Scientist: The target is a type I secretion C-terminal target domain-containing protein from Cyanophyceae: ADIFRYNSLVDIGDTITDFEVGIDKIDLSELLSGINYSGSNPIDDSYVKFRSLGSDTIVQIDPDGIGSARALNFIRLQNVSAILMNNPDNFIF

The starting nanobody, numbered sequentially, is: QVQLVESGGGLVQAGGSLRLSCAASGSISSSYTMGWYRQAPGKQREVVATSWDDGLTFYADSVKGRFTISRDNDKNTVDLQMNNLKPEDTADYYCRAGRLSSRVGGYDYWGQGTQVTVSS

In silico complex, binder last:
């Protein structure tokens, strides 16, 4: 089990080639703290979103949460289902 | 080993244009992302624009509509066309490439930087 840590929006544009849903985790805790997120579930609060791109998933960060028009394409997960990735258990918040 | 070489920086008057170019030497995975970052004196480095291999792009709000990133996968180059430049665009500009991560490791390549100065 691996942890892929991202500390700020400067880390935008990473591609993870071998993420294992249900085993590996993406740590966004420092990034979310840096954009002043203070809730308990960033997915429910629309700070973390998911978009399918062929067989891949784009994990998006919305720094103000509510407005989807400003979501940033943050990282790409190769060969990962967006449906399966859309689960807080895949993250450390 | 991959090296990134930036070019095209310099002094330009406000309202002017510059085109930055970044060439990667060596092999980079076809799935890599290329992008431009900048750091002004006394400020943190910030992302300017990124381009993934499939044409997906990102632009910082401060440069949208003025800057255009373009990528040539055959030449392993990424360019940044900077139009309507403002004094606040003054910074060292850095190319970044090869943002891939895996359980067995990953890599992250930075260029040496090129200085852009915009005079009022």
């Amino acid at each position: 089990a691996d942890i892929f840590r991202y500390n700020s929006l400067v880390d935008i544009g990473d591609t993870i080639t071998d993420f294992e849903v249900g085993i590996d985790k993406i740590d966004l805790s420092e990034l979310l703290s840096g954009i002043n997120y203070s809730g308990s579930n960033p997915i429910d609060d629309s700070y973390v979103k998911f978009r399918s791109l062929g067989s891949d998933t784009i994990v998006q960060i919305d720094p103000d949460g509510i407005g989807s028009a400003r979501a940033l394409n943050f990282i790409r997960l190769q060969n990962v289902s967006a449906i399966l990735m859309n689960n807080p258990d895949n993250f450390i918040f | 080993q991959v090296q990134l070489v930036e070019s095209g920086g310099g002094l330009v008057q406000a309202g002017g244009s510059l085109r930055l170019s970044c060439a990667a030497s060596g092999s980079i995975s076809s799935s890599y992302t290329m992008g431009w970052y900048r750091q002004a004196p006394g400020k943190q480095r910030e992302v300017v624009a990124t381009s993934w291999d499939d044409g997906l792009t990102f632009y910082a709000d401060s440069v949208k509509g003025r800057f255009t990133i373009s990528r040539d996968n055959d030449k392993n180059t990424v360019d940044l066309q900077m139009n309507n430049l403002k004094p606040e665009d003054t910074a060292d500009y850095y190319c970044r490439a090869g943002r891939l991560s895996s359980r067995v490791g990953g890599y992250d390549y930075w260029g040496q930087g090129t200085q852009v100065t915009v005079s009022s």

Colleague: All structures and binding outcomes here are computed predictions, not measurements.

Scientist: What do the binder mutations Y32S and S101L do? Y32 has no steady contact, while S101 in CDR3 touches target F4 and hydrogen-bonds to D14, T15 and T17.

Colleague: Predicted affinity rises sharply, and this variant becomes the parent sequence. L101 keeps the backbone bonds to T15 and T17 and packs against both F4 and I16, suggesting that this spot suits a hydrophobic side chain. However, S32 now grazes the target and binder R96 gains a salt bridge to target D11, so the credit may be shared.

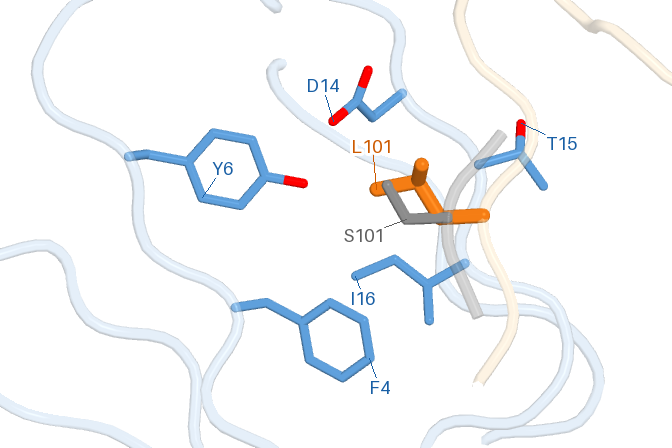
S101L beside target F4, D14 and I16, with the old side chain gray, the new one orange and target residues blue. Dashes in these pictures mark polar contacts in a single prediction; the text goes by what most predictions agree on, which may be fewer bonds.

Scientist: What about G98N with L101P? G98 only brushes target G13, and L101 makes those backbone bonds.

Colleague: Predicted affinity falls steeply, and no reliable pose emerges. Proline lacks the amide hydrogen that backbone pairing needs, though N98 may also interfere.

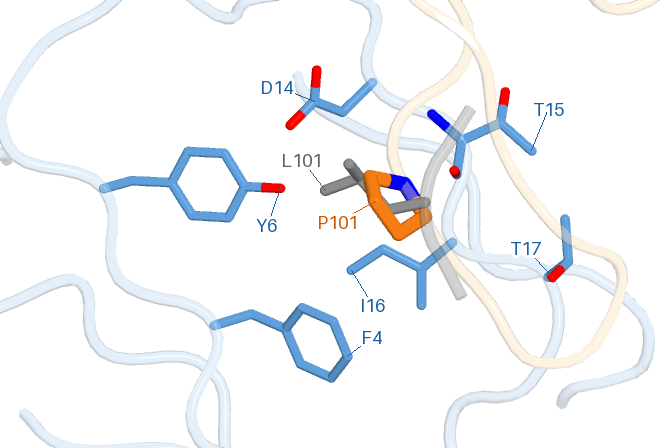
L101P overlaid on the earlier pose, near target F4, T15 and T17.

Scientist: Suppose G98N comes with W52Y instead? W52 in CDR2 lies against target G13, N73, F74 and I75.

Colleague: There is a large fall in predicted affinity. Y52 trades that patch for target R76, and N98 bonds to the I12 backbone. Binder Y37 loses target V10, and binder D53 loses its salt bridge to R76. Either mutation could be disturbing the fit.

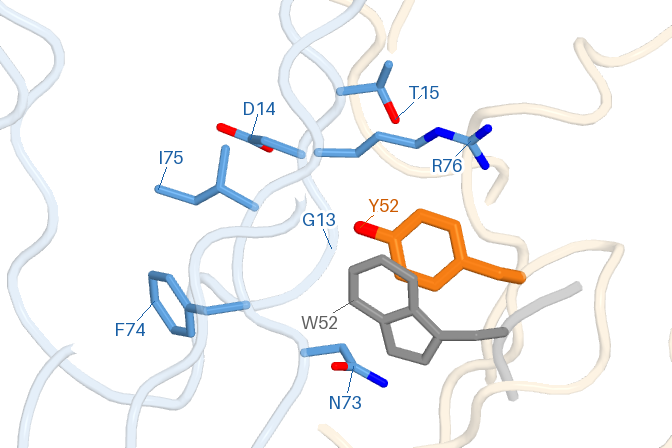
W52Y among target G13, N73, F74, I75 and R76.

Scientist: And L56F with V104A? L56 in CDR2 skims target R51 and N73, while V104 has no lasting contact.

Colleague: Predicted affinity rises, making this the parent sequence. F56 rests on target L72 and N73, and A104 stays uninvolved, so the broader aromatic surface is the likelier cause.

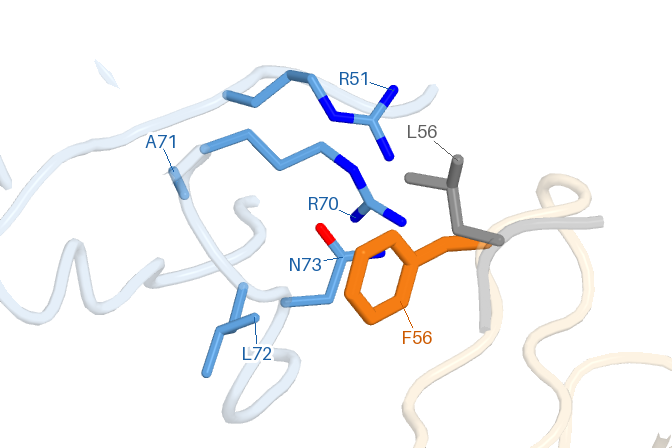
L56F near target R51, L72 and N73.

Scientist: How do F58Y and L101S fare? F58 covers target L9, I12 and L72, and L101 covers F4 and I16.

Colleague: The variant's predicted affinity falls a long way. Y58 loses L9, S101 loses I16, and binder R96 loses its bridge to D11. Serine regains the bond to target D14, but that apparently cannot replace hydrophobic packing.

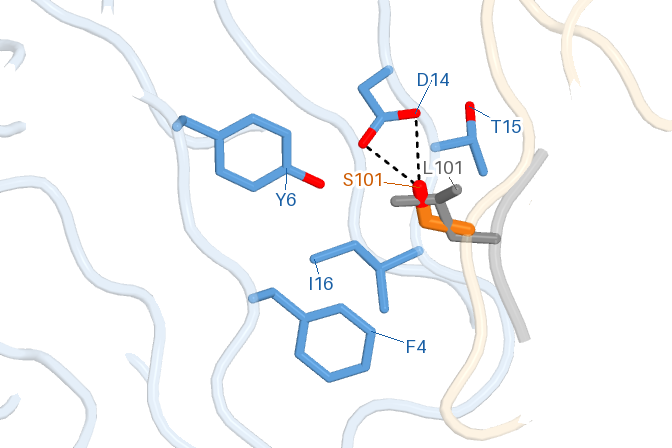
L101S beside target F4, D14 and I16.

Scientist: What if L101 grows, with L100S and L101W? Its neighbor L100 leans on target T15 and T17.

Colleague: Predicted affinity falls heavily. S100 hardly reaches the threonines. W101 hydrogen-bonds to target Y6 and D14 but loses I16 and a bond to T17, so the ring may fit poorly.

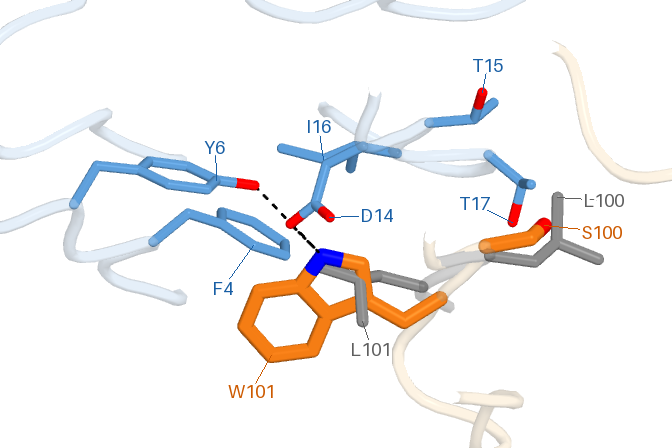
L101W and L100S near target F4, Y6, D14, T15 and T17.

Scientist: Then S102W with R103H? S102 grazes target T17 and D18, while R103 forms salt bridges with D2, D18, E20 and D24.

Colleague: Predicted affinity holds about level, and the parent sequence stays. W102 remains peripheral. H103 hydrogen-bonds to D2, D18 and D24 and packs against E20, which may compensate for the lost bridges.

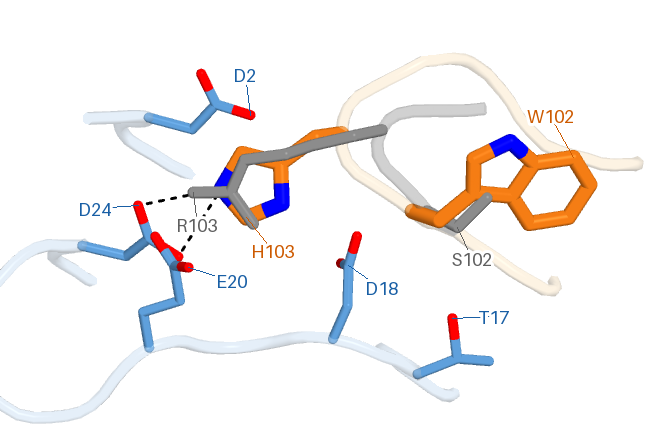
R103H and S102W by target D2, T17, D18, E20 and D24.

Scientist: What happens with W52N and D53Q? W52 covers the patch around target F74, and D53 pairs with R76.

Colleague: Predicted affinity falls drastically, and the binder adopts a different pose. N52 bonds to target T15, while Q53 finds no steady partner. Removing both the ring and the charge probably unanchors CDR2.

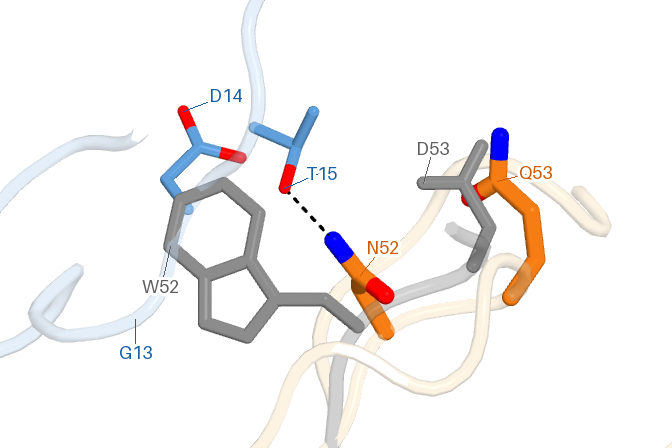
W52N and D53Q, with the old binder overlaid on the new pose, near target G13, D14 and T15.

Scientist: How about L100V and L101I? The leucines sit on target T15 and T17, and on F4 and I16, respectively.

Colleague: This pair raises predicted affinity and becomes the parent sequence. V100 touches the threonines only lightly, I101 keeps leucine's contacts, and binder S102 now packs on and hydrogen-bonds to T17. Beta-branched residues favor extended backbones, which may steady this stretch against the target.

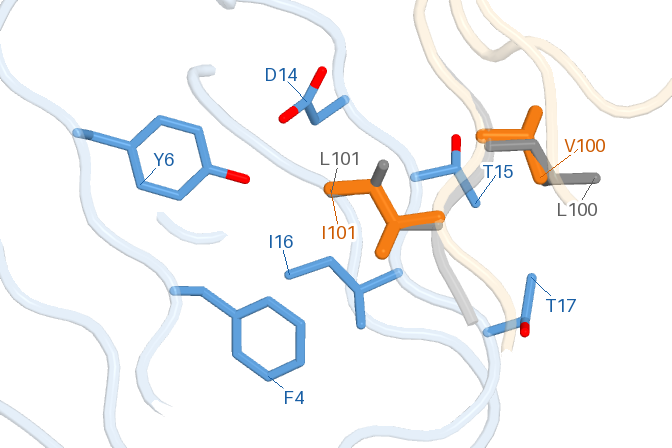
L101I and L100V alongside target F4, T15, I16 and T17.

Scientist: And T33S with F56L? T33 in CDR1 rests on target G13, and F56 on L72 and N73.

Colleague: Predicted affinity falls markedly. S33 keeps G13 and adds a backbone bond, but L56 loses L72, and binder R96 loses its bond to target V10. That fits a preference for phenylalanine at 56, although S33 may contribute.

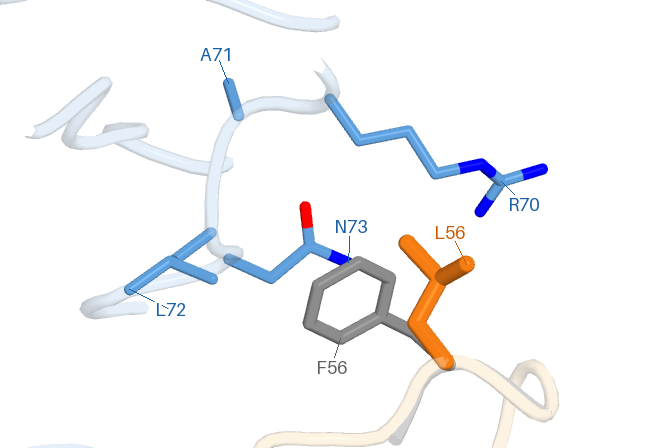
F56L near target R70, L72 and N73.

Scientist: What do I101W and S102Q do? I101 packs on target F4 and I16, and S102 bonds to T17.

Colleague: They make predicted affinity fall. Q102 loses the T17 bond. W101 retains the packing and backbone bonds and adds a bond to D14, so any cost of its bulk is not evident from the contacts.

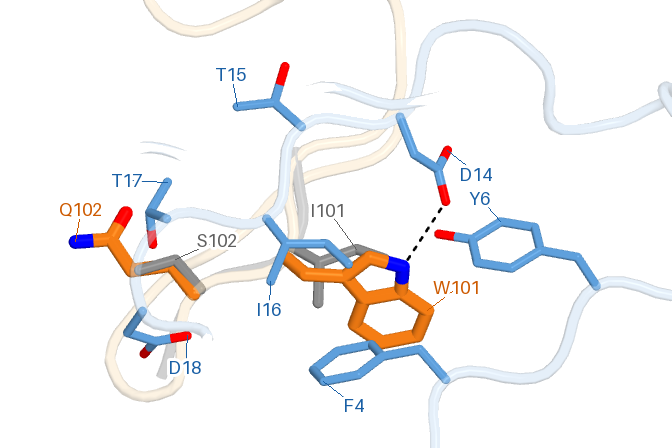
I101W and S102Q near target F4, D14, I16 and T17.

Scientist: Would S30A with S102G matter? S30 just brushes target T15, and S102 has its T17 bond.

Colleague: Predicted affinity is essentially unchanged, so the parent sequence stands. A30 still brushes T15, G102 gives up the bond, and binder I101 slips off I16. Neither lost contact seems essential by itself.

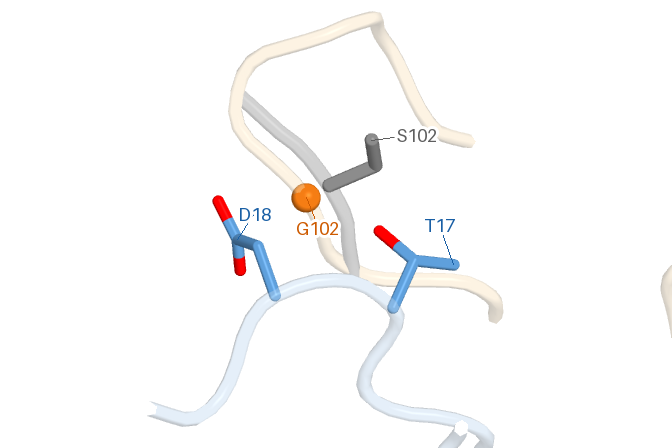
S102G beside target T17 and D18.

Scientist: What about S32I with W52Y? S32 now hydrogen-bonds to target T15, and W52 spans G13 and N73 through I75.

Colleague: The fall in predicted affinity is large. I32 cannot make serine's bond, Y52 keeps only N73, and binder Y37, F58 and S102 also lose contacts. Tyrosine again appears unable to cover tryptophan's patch.

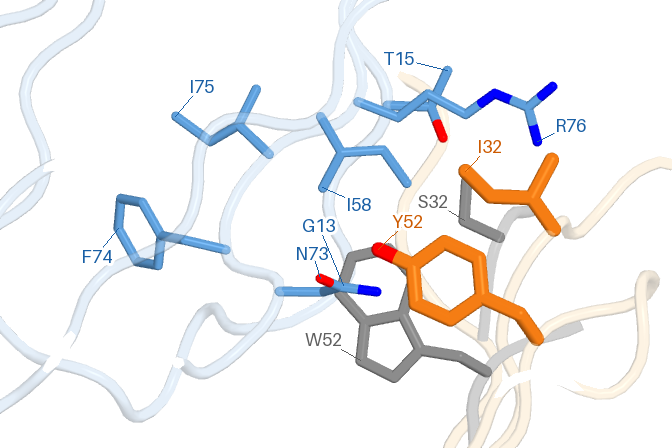
W52Y and S32I near target G13, T15, N73, F74 and I75.

Scientist: And D54N with V100L? D54 forms a salt bridge with target R51 and bonds to N73, while V100 skims T15 and T17.

Colleague: Predicted affinity falls sharply. L100 packs on T15, but neutral N54 loses both partners, and binder F56 leaves L72. The missing charge is a plausible cause, though restoring leucine may cost something too.

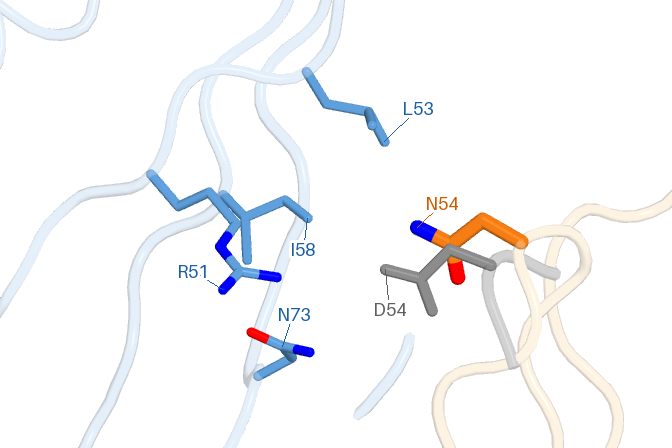
D54N among target R51, L53, I58 and N73.

Scientist: How does V100F with I101L compare? V100 is barely engaged, and I101 sits on target F4 and I16.

Colleague: Here predicted affinity falls. F100 packs on T15 and T17, L101 matches isoleucine's contacts, and binder S102 stops packing on T17. Extra contact at 100 need not help, perhaps because beta-branching matters more.

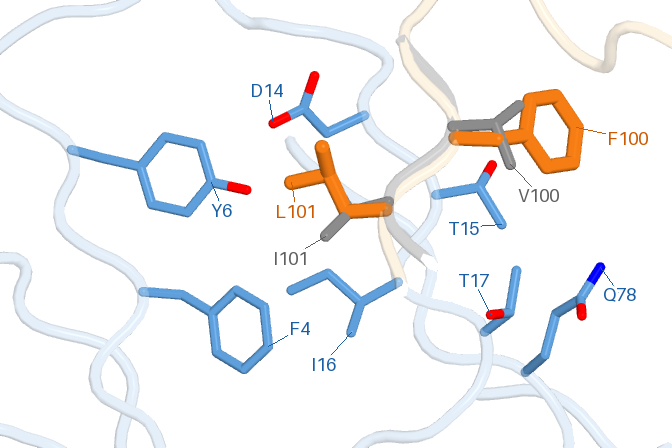
I101L and V100F by target F4, T15, I16 and T17.

Scientist: What of T33H and W52H? Both old residues touch target G13, and W52 also reaches N73, F74 and I75.

Colleague: Predicted affinity falls with this variant. H33 adds a bond to the G13 backbone, but H52 only grazes G13 and N73. Its smaller ring probably leaves the patch uncovered.

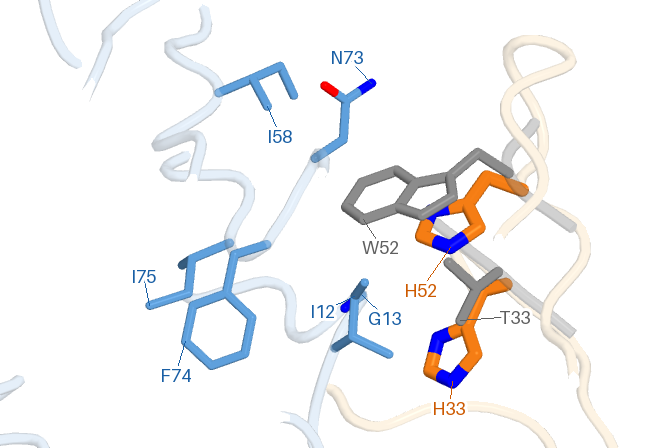
W52H and T33H near target G13, N73, F74 and I75.

Scientist: Suppose G98N is paired with R103N? G98 lies near target G13, and R103 bridges to D2 and E20.

Colleague: Predicted affinity falls far below that of the parent sequence. N103 holds D18 but loses the bridges. N98 bonds to the I12 backbone while binder Y37 again loses V10, hinting that a side chain at 98 displaces the binder.

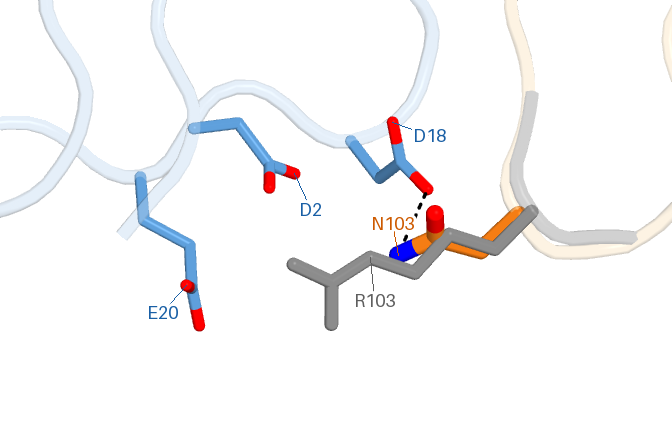
R103N facing target D2, D18 and E20.

Scientist: And R99Y with I101L? R99 forms salt bridges with target D11 and D14, and I101 packs on F4 and I16.

Colleague: Predicted affinity falls steeply. Y99 keeps the backbone bond to T15 and touches G13 but loses both bridges, and binder S32, F58 and R96 shed contacts. L101 preserves its packing, so the lost charge is the stronger suspect.

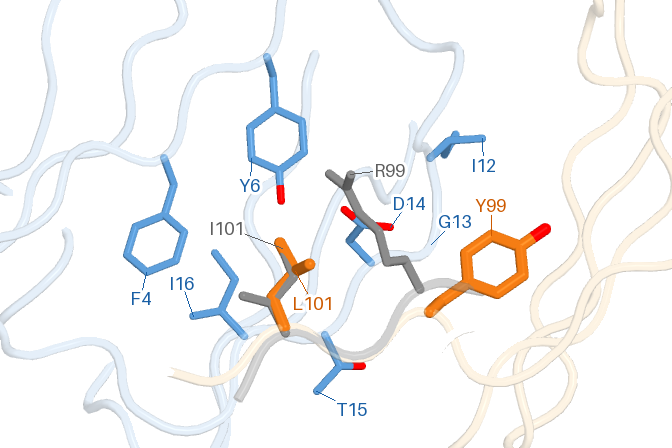
I101L and R99Y near target F4, G13, D14, T15 and I16.

Scientist: Which design is best overall, and what does this target want?

Colleague: The best carries Y32S, L56F, L100V, S101I and V104A, with a confident modelled interface and predicted affinity far above the start: QVQLVESGGGLVQAGGSLRLSCAASGSISSSSTMGWYRQAPGKQREVVATSWDDGFTFYADSVKGRFTISRDNDKNTVDLQMNNLKPEDTADYYCRAGRVISRAGGYDYWGQGTQVTVSS

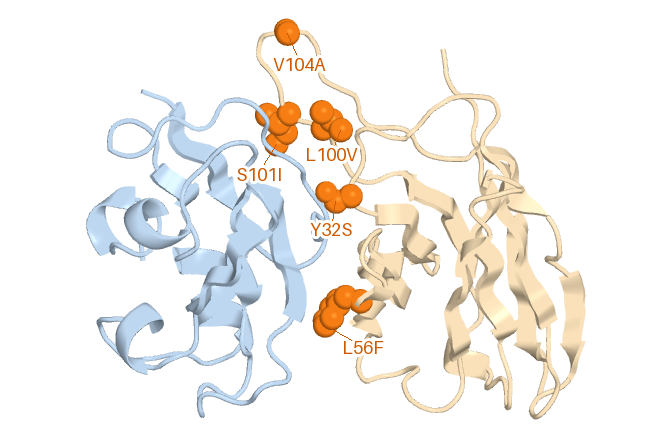
The final complex, with the target pale blue, the binder pale orange and side chains changed from the start as orange spheres.

Colleague: Mutations came in pairs, so individual preferences are inferences. The predictions favor a CDR3 backbone paired with target T15 and T17, with valine at 100 and an aliphatic residue, preferably isoleucine, at 101 against F4 and I16. They favor aromatic coverage too: binder W52 on target G13 and N73 through I75, F56 on L72 and N73, F58 on L9, I12 and L72, and framework Y37 on V10.

Complementary charges surround this packing. Binder R96 and R99 meet the target's acidic D11 and D14, R103 meets D2 and E20, and binder D53 and D54 meet target R76 and R51. Binder S32 supplies a hydrogen bond to T15. Positions 30 and 102 appear tolerant, and histidine may serve at 103.

The predictions argue against smaller residues at 52 or 56, asparagine replacing G98, proline, serine or tryptophan at 101, and removing the charges at 53, 54 or 99.